Designing a nanobody against a Vibrio nereis ABM domain

The binder covers a mixed surface on an ABM domain-containing protein from Vibrio nereis: a helix bearing polar side chains and, beside it, a largely hydrophobic patch formed by strands, a loop and further helical residues. All structures and outcomes here are computed, and none has been confirmed by experiment.

Target sequence: MVEMSSGLIKLKKGSEQAVANWKEVMSSRSDEVHDSMCAEEVHIESWFEIEVNGDTYLQWYMSADSIDKAVEIFHQSTKPIDKFHLEFLNEVAEEGVIVAKPIMNFIQ

Starting nanobody: QVQLQESGGGLVQAGGSLRLSCAASGSSEVPDLMGWYRQAPGKQRELLASITKGGITYYADSVKDRFTISRDNAKNTVYLQINSLKPEDTAVYYCNSIDYVDWVITDDYWGQGTQVTVSS

Co-folded model of the target and the binder:
């Protein structure tokens, strides 16, 4: 059974350069991103930027065999790309996260 | 507010063993990830081992045959068994605990460290 997760990370004001750098690094090192997803048993990892009432958020969507396990593996990872990703998120997150409640999941 | 208290360090002869303990207090829940690091004088702090709330362990290649991490969630304590000690293992050993919500760290705490000295 495949699980899903989505949520919002509010960005600190002035994070535009950090976000641009993160997009460049993740795209240029996509083989490492895929290796990380394999270790986490994550099948889909999508990131969105959304503006709500003048504030900017990063939104994630993840599809994995187990979201809880994927999160554990990510935080325990010593892979350079995962350390970079974690450091980026902690740098730009203004407050905690807003986690969506999963409701329905249709997979072909 | 989590507080970490390390214990179990000391002076030991090469080839000996020590068991380090790290008790976490100040929270009703166990930390999501706990780890052991060490730092020798003039060196950078290095990760040795970590263990998740679910019991998944990691070991650095340099120590994986000699060190064992474990945790007792009922006591909110993590242990590091360090065997076959060598003079190069001499360092201050630190406990770390991390809590997170999904992809973002919310709390990152360090203990005061415990000295391990290995004599030849």
């Amino acid at each position: 059974m495949v699980e899903m997760s989505s949520g919002l990370i509010k960005l600190k004001k002035g994070s535009e350069q950090a976000v641009a750098n993160w997009k460049e690094v993740m795209s240029s090192r996509s083989d490492e991103v895929h290796d990380s997803m394999c270790a986490e048993e994550v099948h889909i990892e999508s990131w969105f930027e959304i503006e709500v009432n003048g504030d900017t958020y990063l939104q994630w969507y993840m599809s994995a065999d187990s979201i809880d396990k994927a999160v554990e593996i990510f935080h325990q990872s010593t892979k350079p790309i995962d350390k970079f990703h974690l450091e980026f998120l902690n740098e730009v997150a203004e407050e905690g996260v807003i986690v969506a409640k999963p409701i329905m999941n249709f997979i072909q | 507010q989590v507080q970490l208290q390390e214990s179990g360090g000391g002076l030991v002869q090469a080839g000996g063993s020590l068991r380090l303990s790290c008790a976490a207090s100040g929270s009703s829940e166990v930390p999501d990830l706990m780890g052991w690091y060490r730092q020798a004088p003039g060196k950078q702090r290095e990760l040795l081992a970590s263990i998740t709330k679910g019991g998944i362990t990691y070991y650095a290649d340099s120590v994986k045959d000699r060190f064992t991490i474990s945790r007792d969630n009922a006591k909110n304590t993590v242990y590091l068994q360090i065997n076959s000690l060598k003079p190069e293992d001499t360092a201050v050993y630190y406990c770390n605990s991390i809590d997170y919500v999904d992809w973002v760290i919310t709390d990152d705490y360090w203990g005061q460290g415990t000295q391990v000295t290995v004599s030849s």

Numbering runs sequentially along each chain, with no antibody scheme. Initially, the binder's CDR1 and CDR2 loops lie against the target helix around E72 and Q76, while CDR3 reaches toward target W60, N90 and V97. Each trial mutates the parent, the best design so far.

What happens with G to W at position 54 and W to P at position 103? The variant ranks far lower, and the parent stays. Binder G54 only grazed target E72, while W103 lay against target W60, M62, A70, V71 and F74. The variant cannot be placed reliably, so added bulk in CDR2 and a lost aromatic ring in CDR3 are both possible causes.

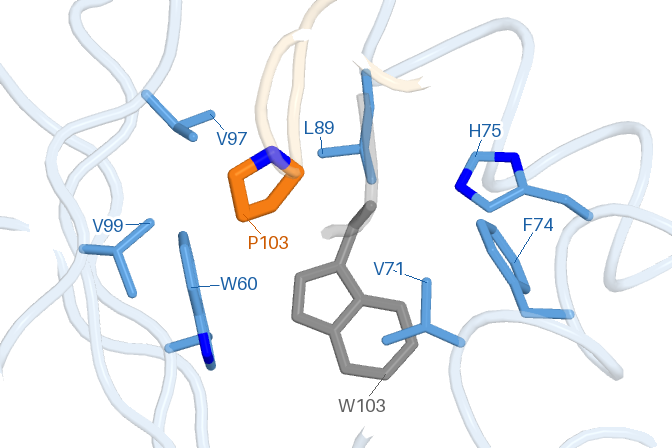
W to P at position 103, laid onto the parent's pose near target W60, V71 and F74, with the old side chain gray, the new one orange and target residues blue. Only one of the repeated predictions is pictured each time, with dashes for its possible hydrogen bonds; some don't hold up in repeat predictions, and the text doesn't count them.

How do S to P at position 50, Y to F at position 58 and V to T at position 101 fare? They make a poorer predicted binder and are dropped. Proline lacks the hydroxyl with which S50 hydrogen-bonded to target Q76, and F58 loses tyrosine's contact with target T78. T101 still meets target V97, so the CDR2 losses are the likelier explanation.

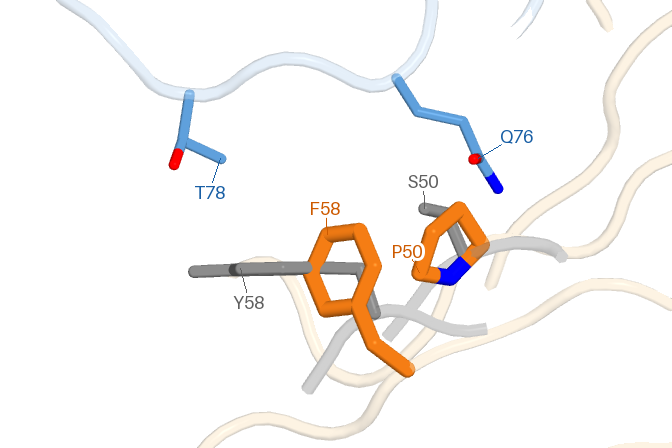
Y to F at position 58 and S to P at position 50, beside target Q76 and T78.

What about D to E at position 102 with W to F at position 103? The rank is about the same, so the parent stands. The longer E102 retains target W60 and adds V99. F103 trades target A70 and V71 for W47 and L89, suggesting that a smaller ring can also suit this patch.

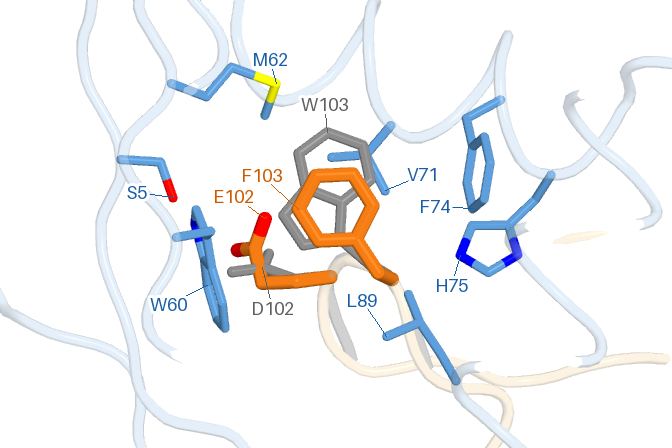
W to F at position 103 and D to E at position 102, near target W60, F74 and L89.

What follows from Y to S at position 58 and Y to D at position 100? This is a much poorer predicted binder and is discarded. Binder Y58 covered target Q76 and T78, and Y100 covered V71 and H75. No dependable pose emerges, but losing both rings, and perhaps placing an acid near target E72, could explain the drop.

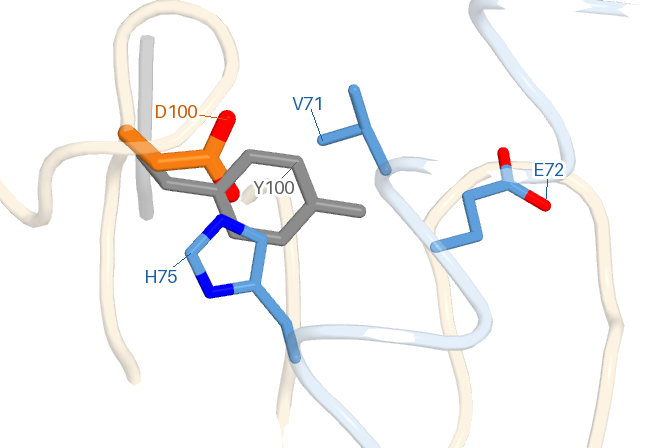
Y to D at position 100, with target V71, E72 and H75.

How does the design respond to G to S at position 54 and I to G at position 56? It ranks higher and becomes the parent. Serine offers a hydrogen bond to target E72, which glycine scarcely reached. G56 keeps the backbone bond to target Q76, and binder S50 gains one. The new polar bonds plausibly help, though neither mutation is tested alone.

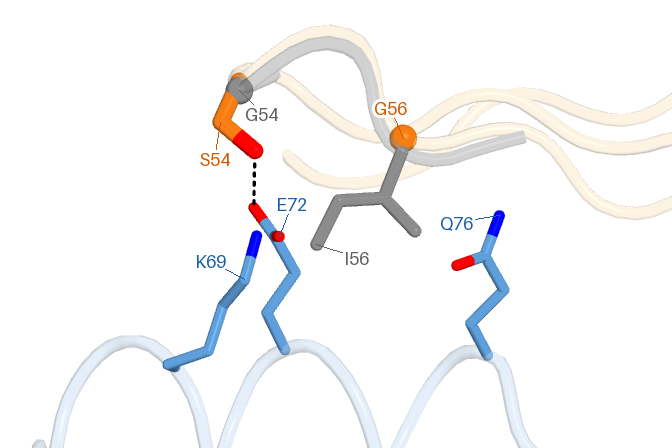
I to G at position 56 and G to S at position 54, near target K69, E72 and Q76.

What do L to V at position 33 and Y to F at position 100 do? The result ranks lower and is set aside. In CDR1, valine seems too short to reach target H75 and Q76 as leucine did. F100 keeps target V71 and H75 and adds E72, while binder I105 loses its packing against target N90.

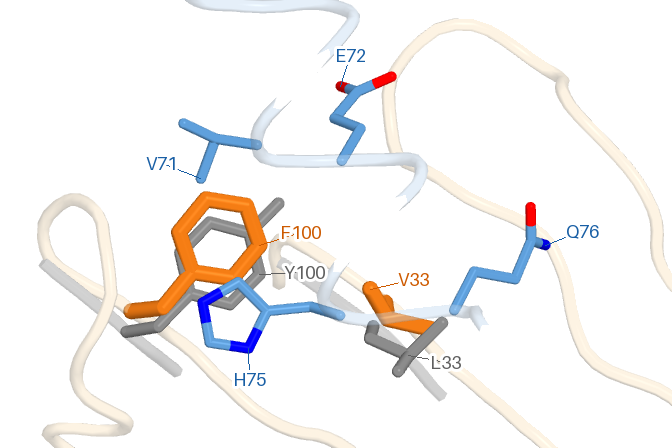
Y to F at position 100 and L to V at position 33, with target V71, H75 and Q76.

What comes of L to Q at position 33, S to H at position 54 and T to N at position 57? A poorer predicted binder results, leaving the parent in place. Q33 holds target Q76 but loses H75. H54 still bonds to target E72, and position 57 remains peripheral. Binder I105 again packs less against target N90, so the cost may be spread around.

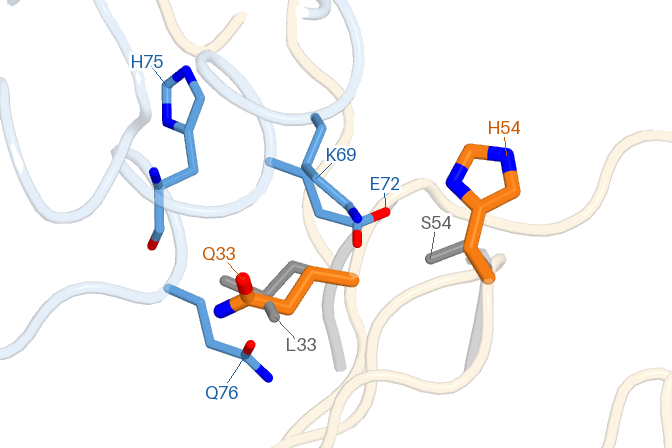
L to Q at position 33 and S to H at position 54, near target E72, H75 and Q76.

Where do Y to F at position 100 and V to I at position 104 leave the design? It is a better predicted binder, and both mutations carry forward. F100 adds target E72 to its contacts. The larger I104 keeps target V97 and exchanges I9 and A93 for L89, N90 and G96. It may fill this mostly nonpolar spot better, although the credit belongs to the pair.

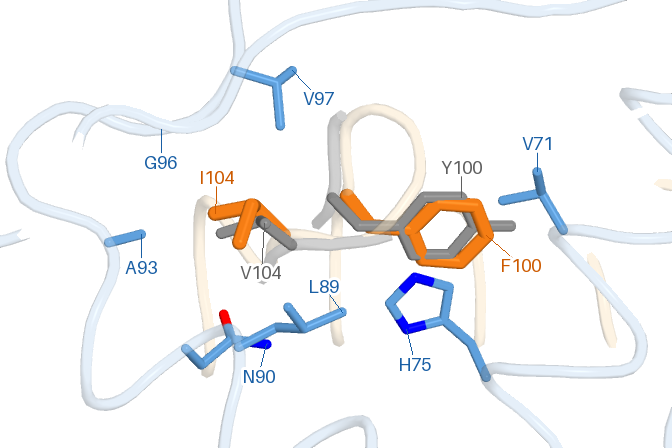
V to I at position 104 and Y to F at position 100, with target H75, L89, N90 and V97.

What is the effect of L to Y at position 33, F to Y at position 100 and D to G at position 102? The rank is essentially unchanged, and the parent is kept. Y33 loses target H75, Y100 loses E72 and G102 loses W60, and the contacts do not explain why this costs so little. Glycine preserves the bond to target H75, which needs only the backbone.

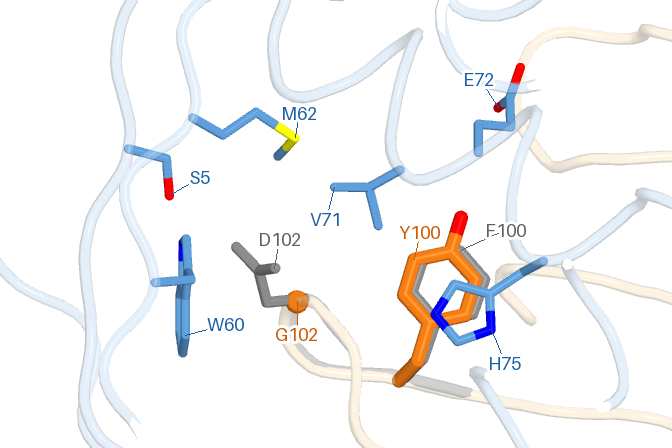
D to G at position 102 and F to Y at position 100, near target W60, E72 and H75.

How about T to N at position 52 with I to H at position 104? The pair ranks far lower and is not kept. Binder T52 hydrogen-bonded to target E72, and I104 nestled against target L89 and V97. The variant's pose is uncertain, but a polar histidine may be ill suited to those greasy neighbours.

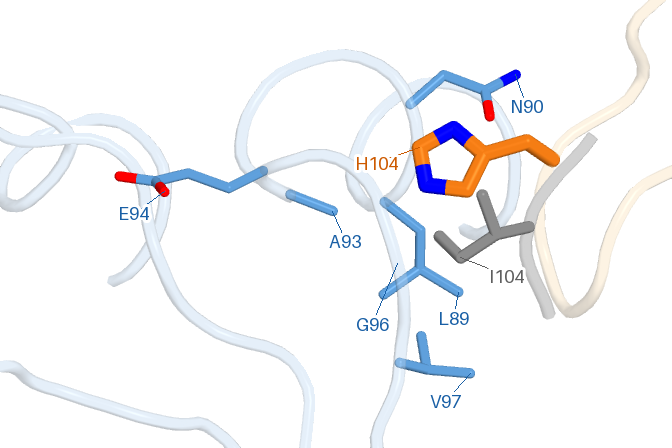
I to H at position 104, among target L89, N90 and V97.

What do G to I at position 56, D to M at position 102 and W to F at position 103 bring? Together they rank higher and form the new parent. The restored I56 now rests on target K69 and I73. Methionine replaces a charge with a flexible nonpolar chain that reaches target I67 and V71 as well as W60. F103 sheds target E45 and H85 but retains its hydrophobic partners. Fuller nonpolar packing probably accounts for the gain.

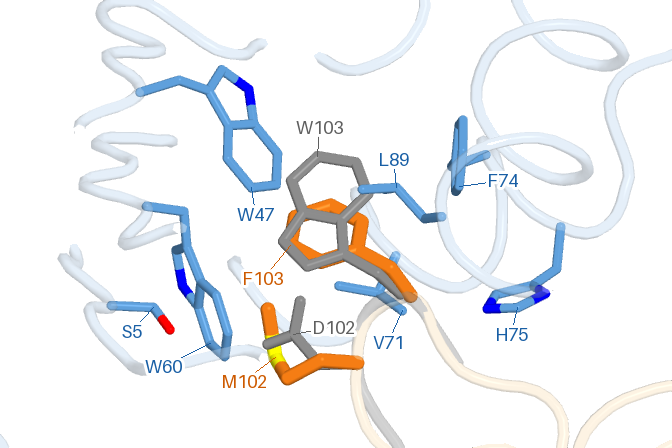
W to F at position 103 and D to M at position 102, near target W47, W60, V71 and F74.

What happens after S to N at position 50 and F to I at position 103? Predicted binding is much poorer, so the parent remains. N50 keeps a side-chain bond to target Q76 but loses the backbone one. I103 gains target I9 while giving up W60, M62 and the backbone bond to N90, suggesting that hydrophobicity cannot replace a broad ring.

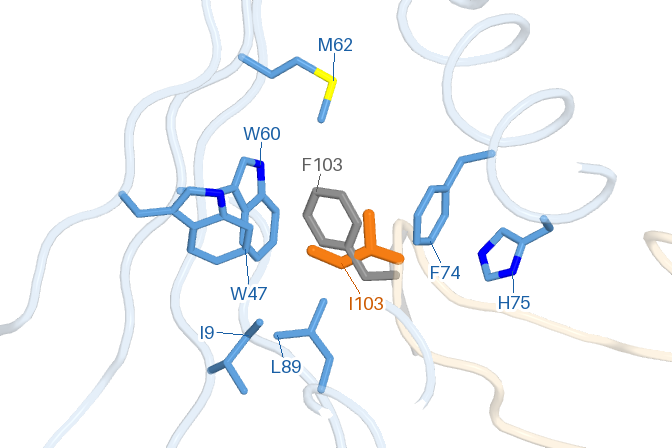
F to I at position 103, with target I9, W47, W60 and M62.

How do I to Y at position 51, T to R at position 52 and I to N at position 105 turn out? They rank far lower and are dropped. Position 51 loses a marginal contact with target Q76. R52 forms a salt bridge with target E72, but the backbone bonds of binder S50 and S54 disappear. N105 bonds to target H75 yet stops packing on L86 and N90. The new polar contacts apparently cannot repay these losses.

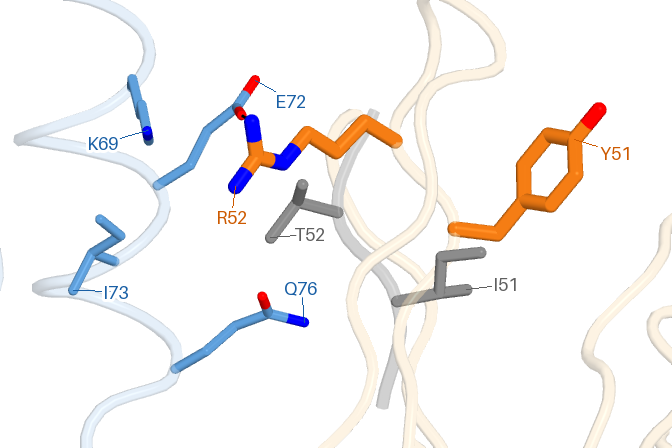
T to R at position 52 and I to Y at position 51, near target E72 and Q76.

What results from T to G at position 52 and F to I at position 100? This much poorer predicted binder leaves the parent unchanged. Glycine gives up threonine's hydrogen bond to target E72 and hardly reaches the helix. I100 retains target H75 but loses V71 and E72. Both mutations thin the coverage of that helix, the likely cause.

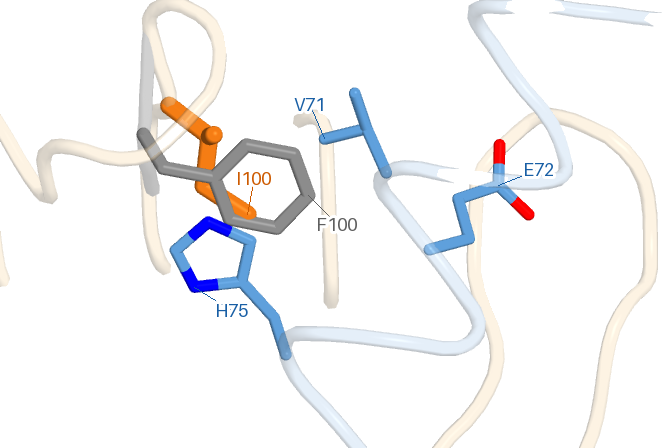
F to I at position 100, beside target V71, E72 and H75.

And I to V at position 56 with F to M at position 100? The variant ranks far lower and is discarded. V56 keeps the backbone bond to target Q76 but loses K69 and I73, while M100 touches the same residues as phenylalanine. Since even glycine served at position 56 earlier, the missing ring may matter, but the contacts do not settle it.

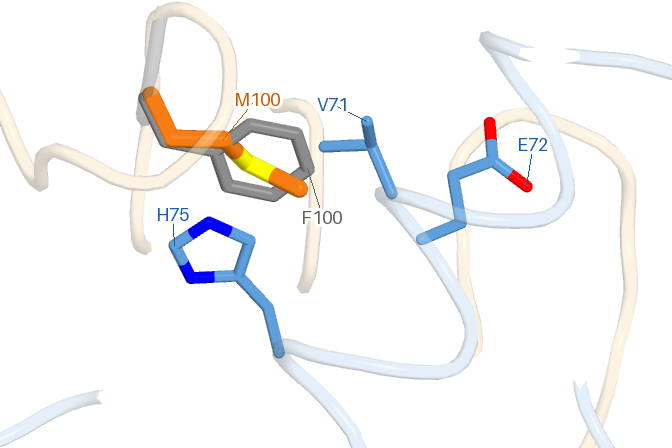
F to M at position 100, beside target V71, E72 and H75.

What do Y to W at position 58, F to H at position 100 and F to T at position 103 yield? The design is a far poorer predicted binder, and the parent stays. Binder Y58 lay on target Q76 and T78, F100 on the same helix, and F103 in the patch around target W60. Without a trustworthy pose, one can only suspect that more polar CDR3 side chains fit badly.

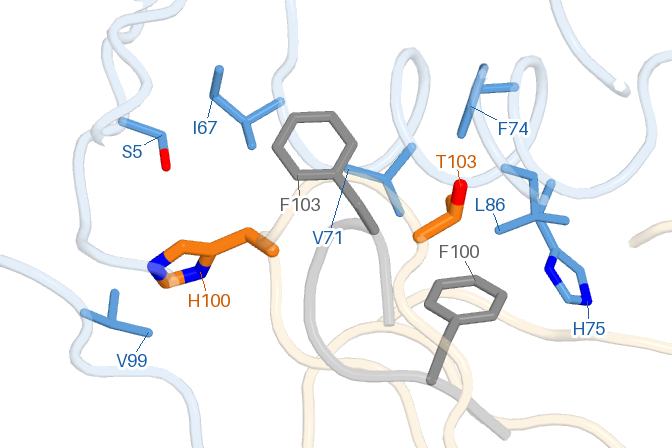
F to T at position 103 and F to H at position 100, near target V71, F74 and H75.

The best design overall ranks far higher than the start and has a confidently predicted interface. It differs by S54, F100, M102, F103 and I104.

Final nanobody: QVQLQESGGGLVQAGGSLRLSCAASGSSEVPDLMGWYRQAPGKQRELLASITKSGITYYADSVKDRFTISRDNAKNTVYLQINSLKPEDTAVYYCNSIDFVMFIITDDYWGQGTQVTVSS

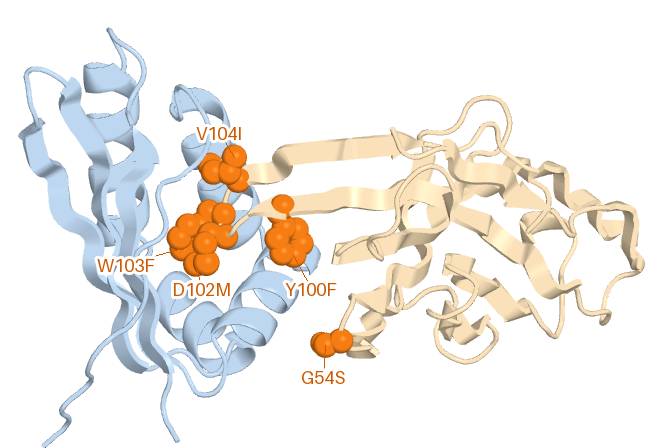
The final complex, with the target pale blue, the binder pale orange and side chains that differ from the start as orange spheres.

What does this target want from a binder? Along its helix, the predictions favor small hydroxyl-bearing residues at binder positions 50, 52 and 54 to bond with target Q76 and E72, supported by L33, I56 and Y58. In CDR3 they favor F or Y at position 100 over target V71 and H75, and F or W at position 103 against target W60, M62 and F74. Nonpolar M102, I104 and I105 complete the patch, though position 102 tolerates variety, and CDR3 backbone bonds hold target H75 and N90. Because mutations came in groups, individual effects remain inferences. The predictions advise against losing the aromatic rings, putting polar residues at 104 or 105, and trading the compact CDR2 hydrogen bonds for a salt bridge.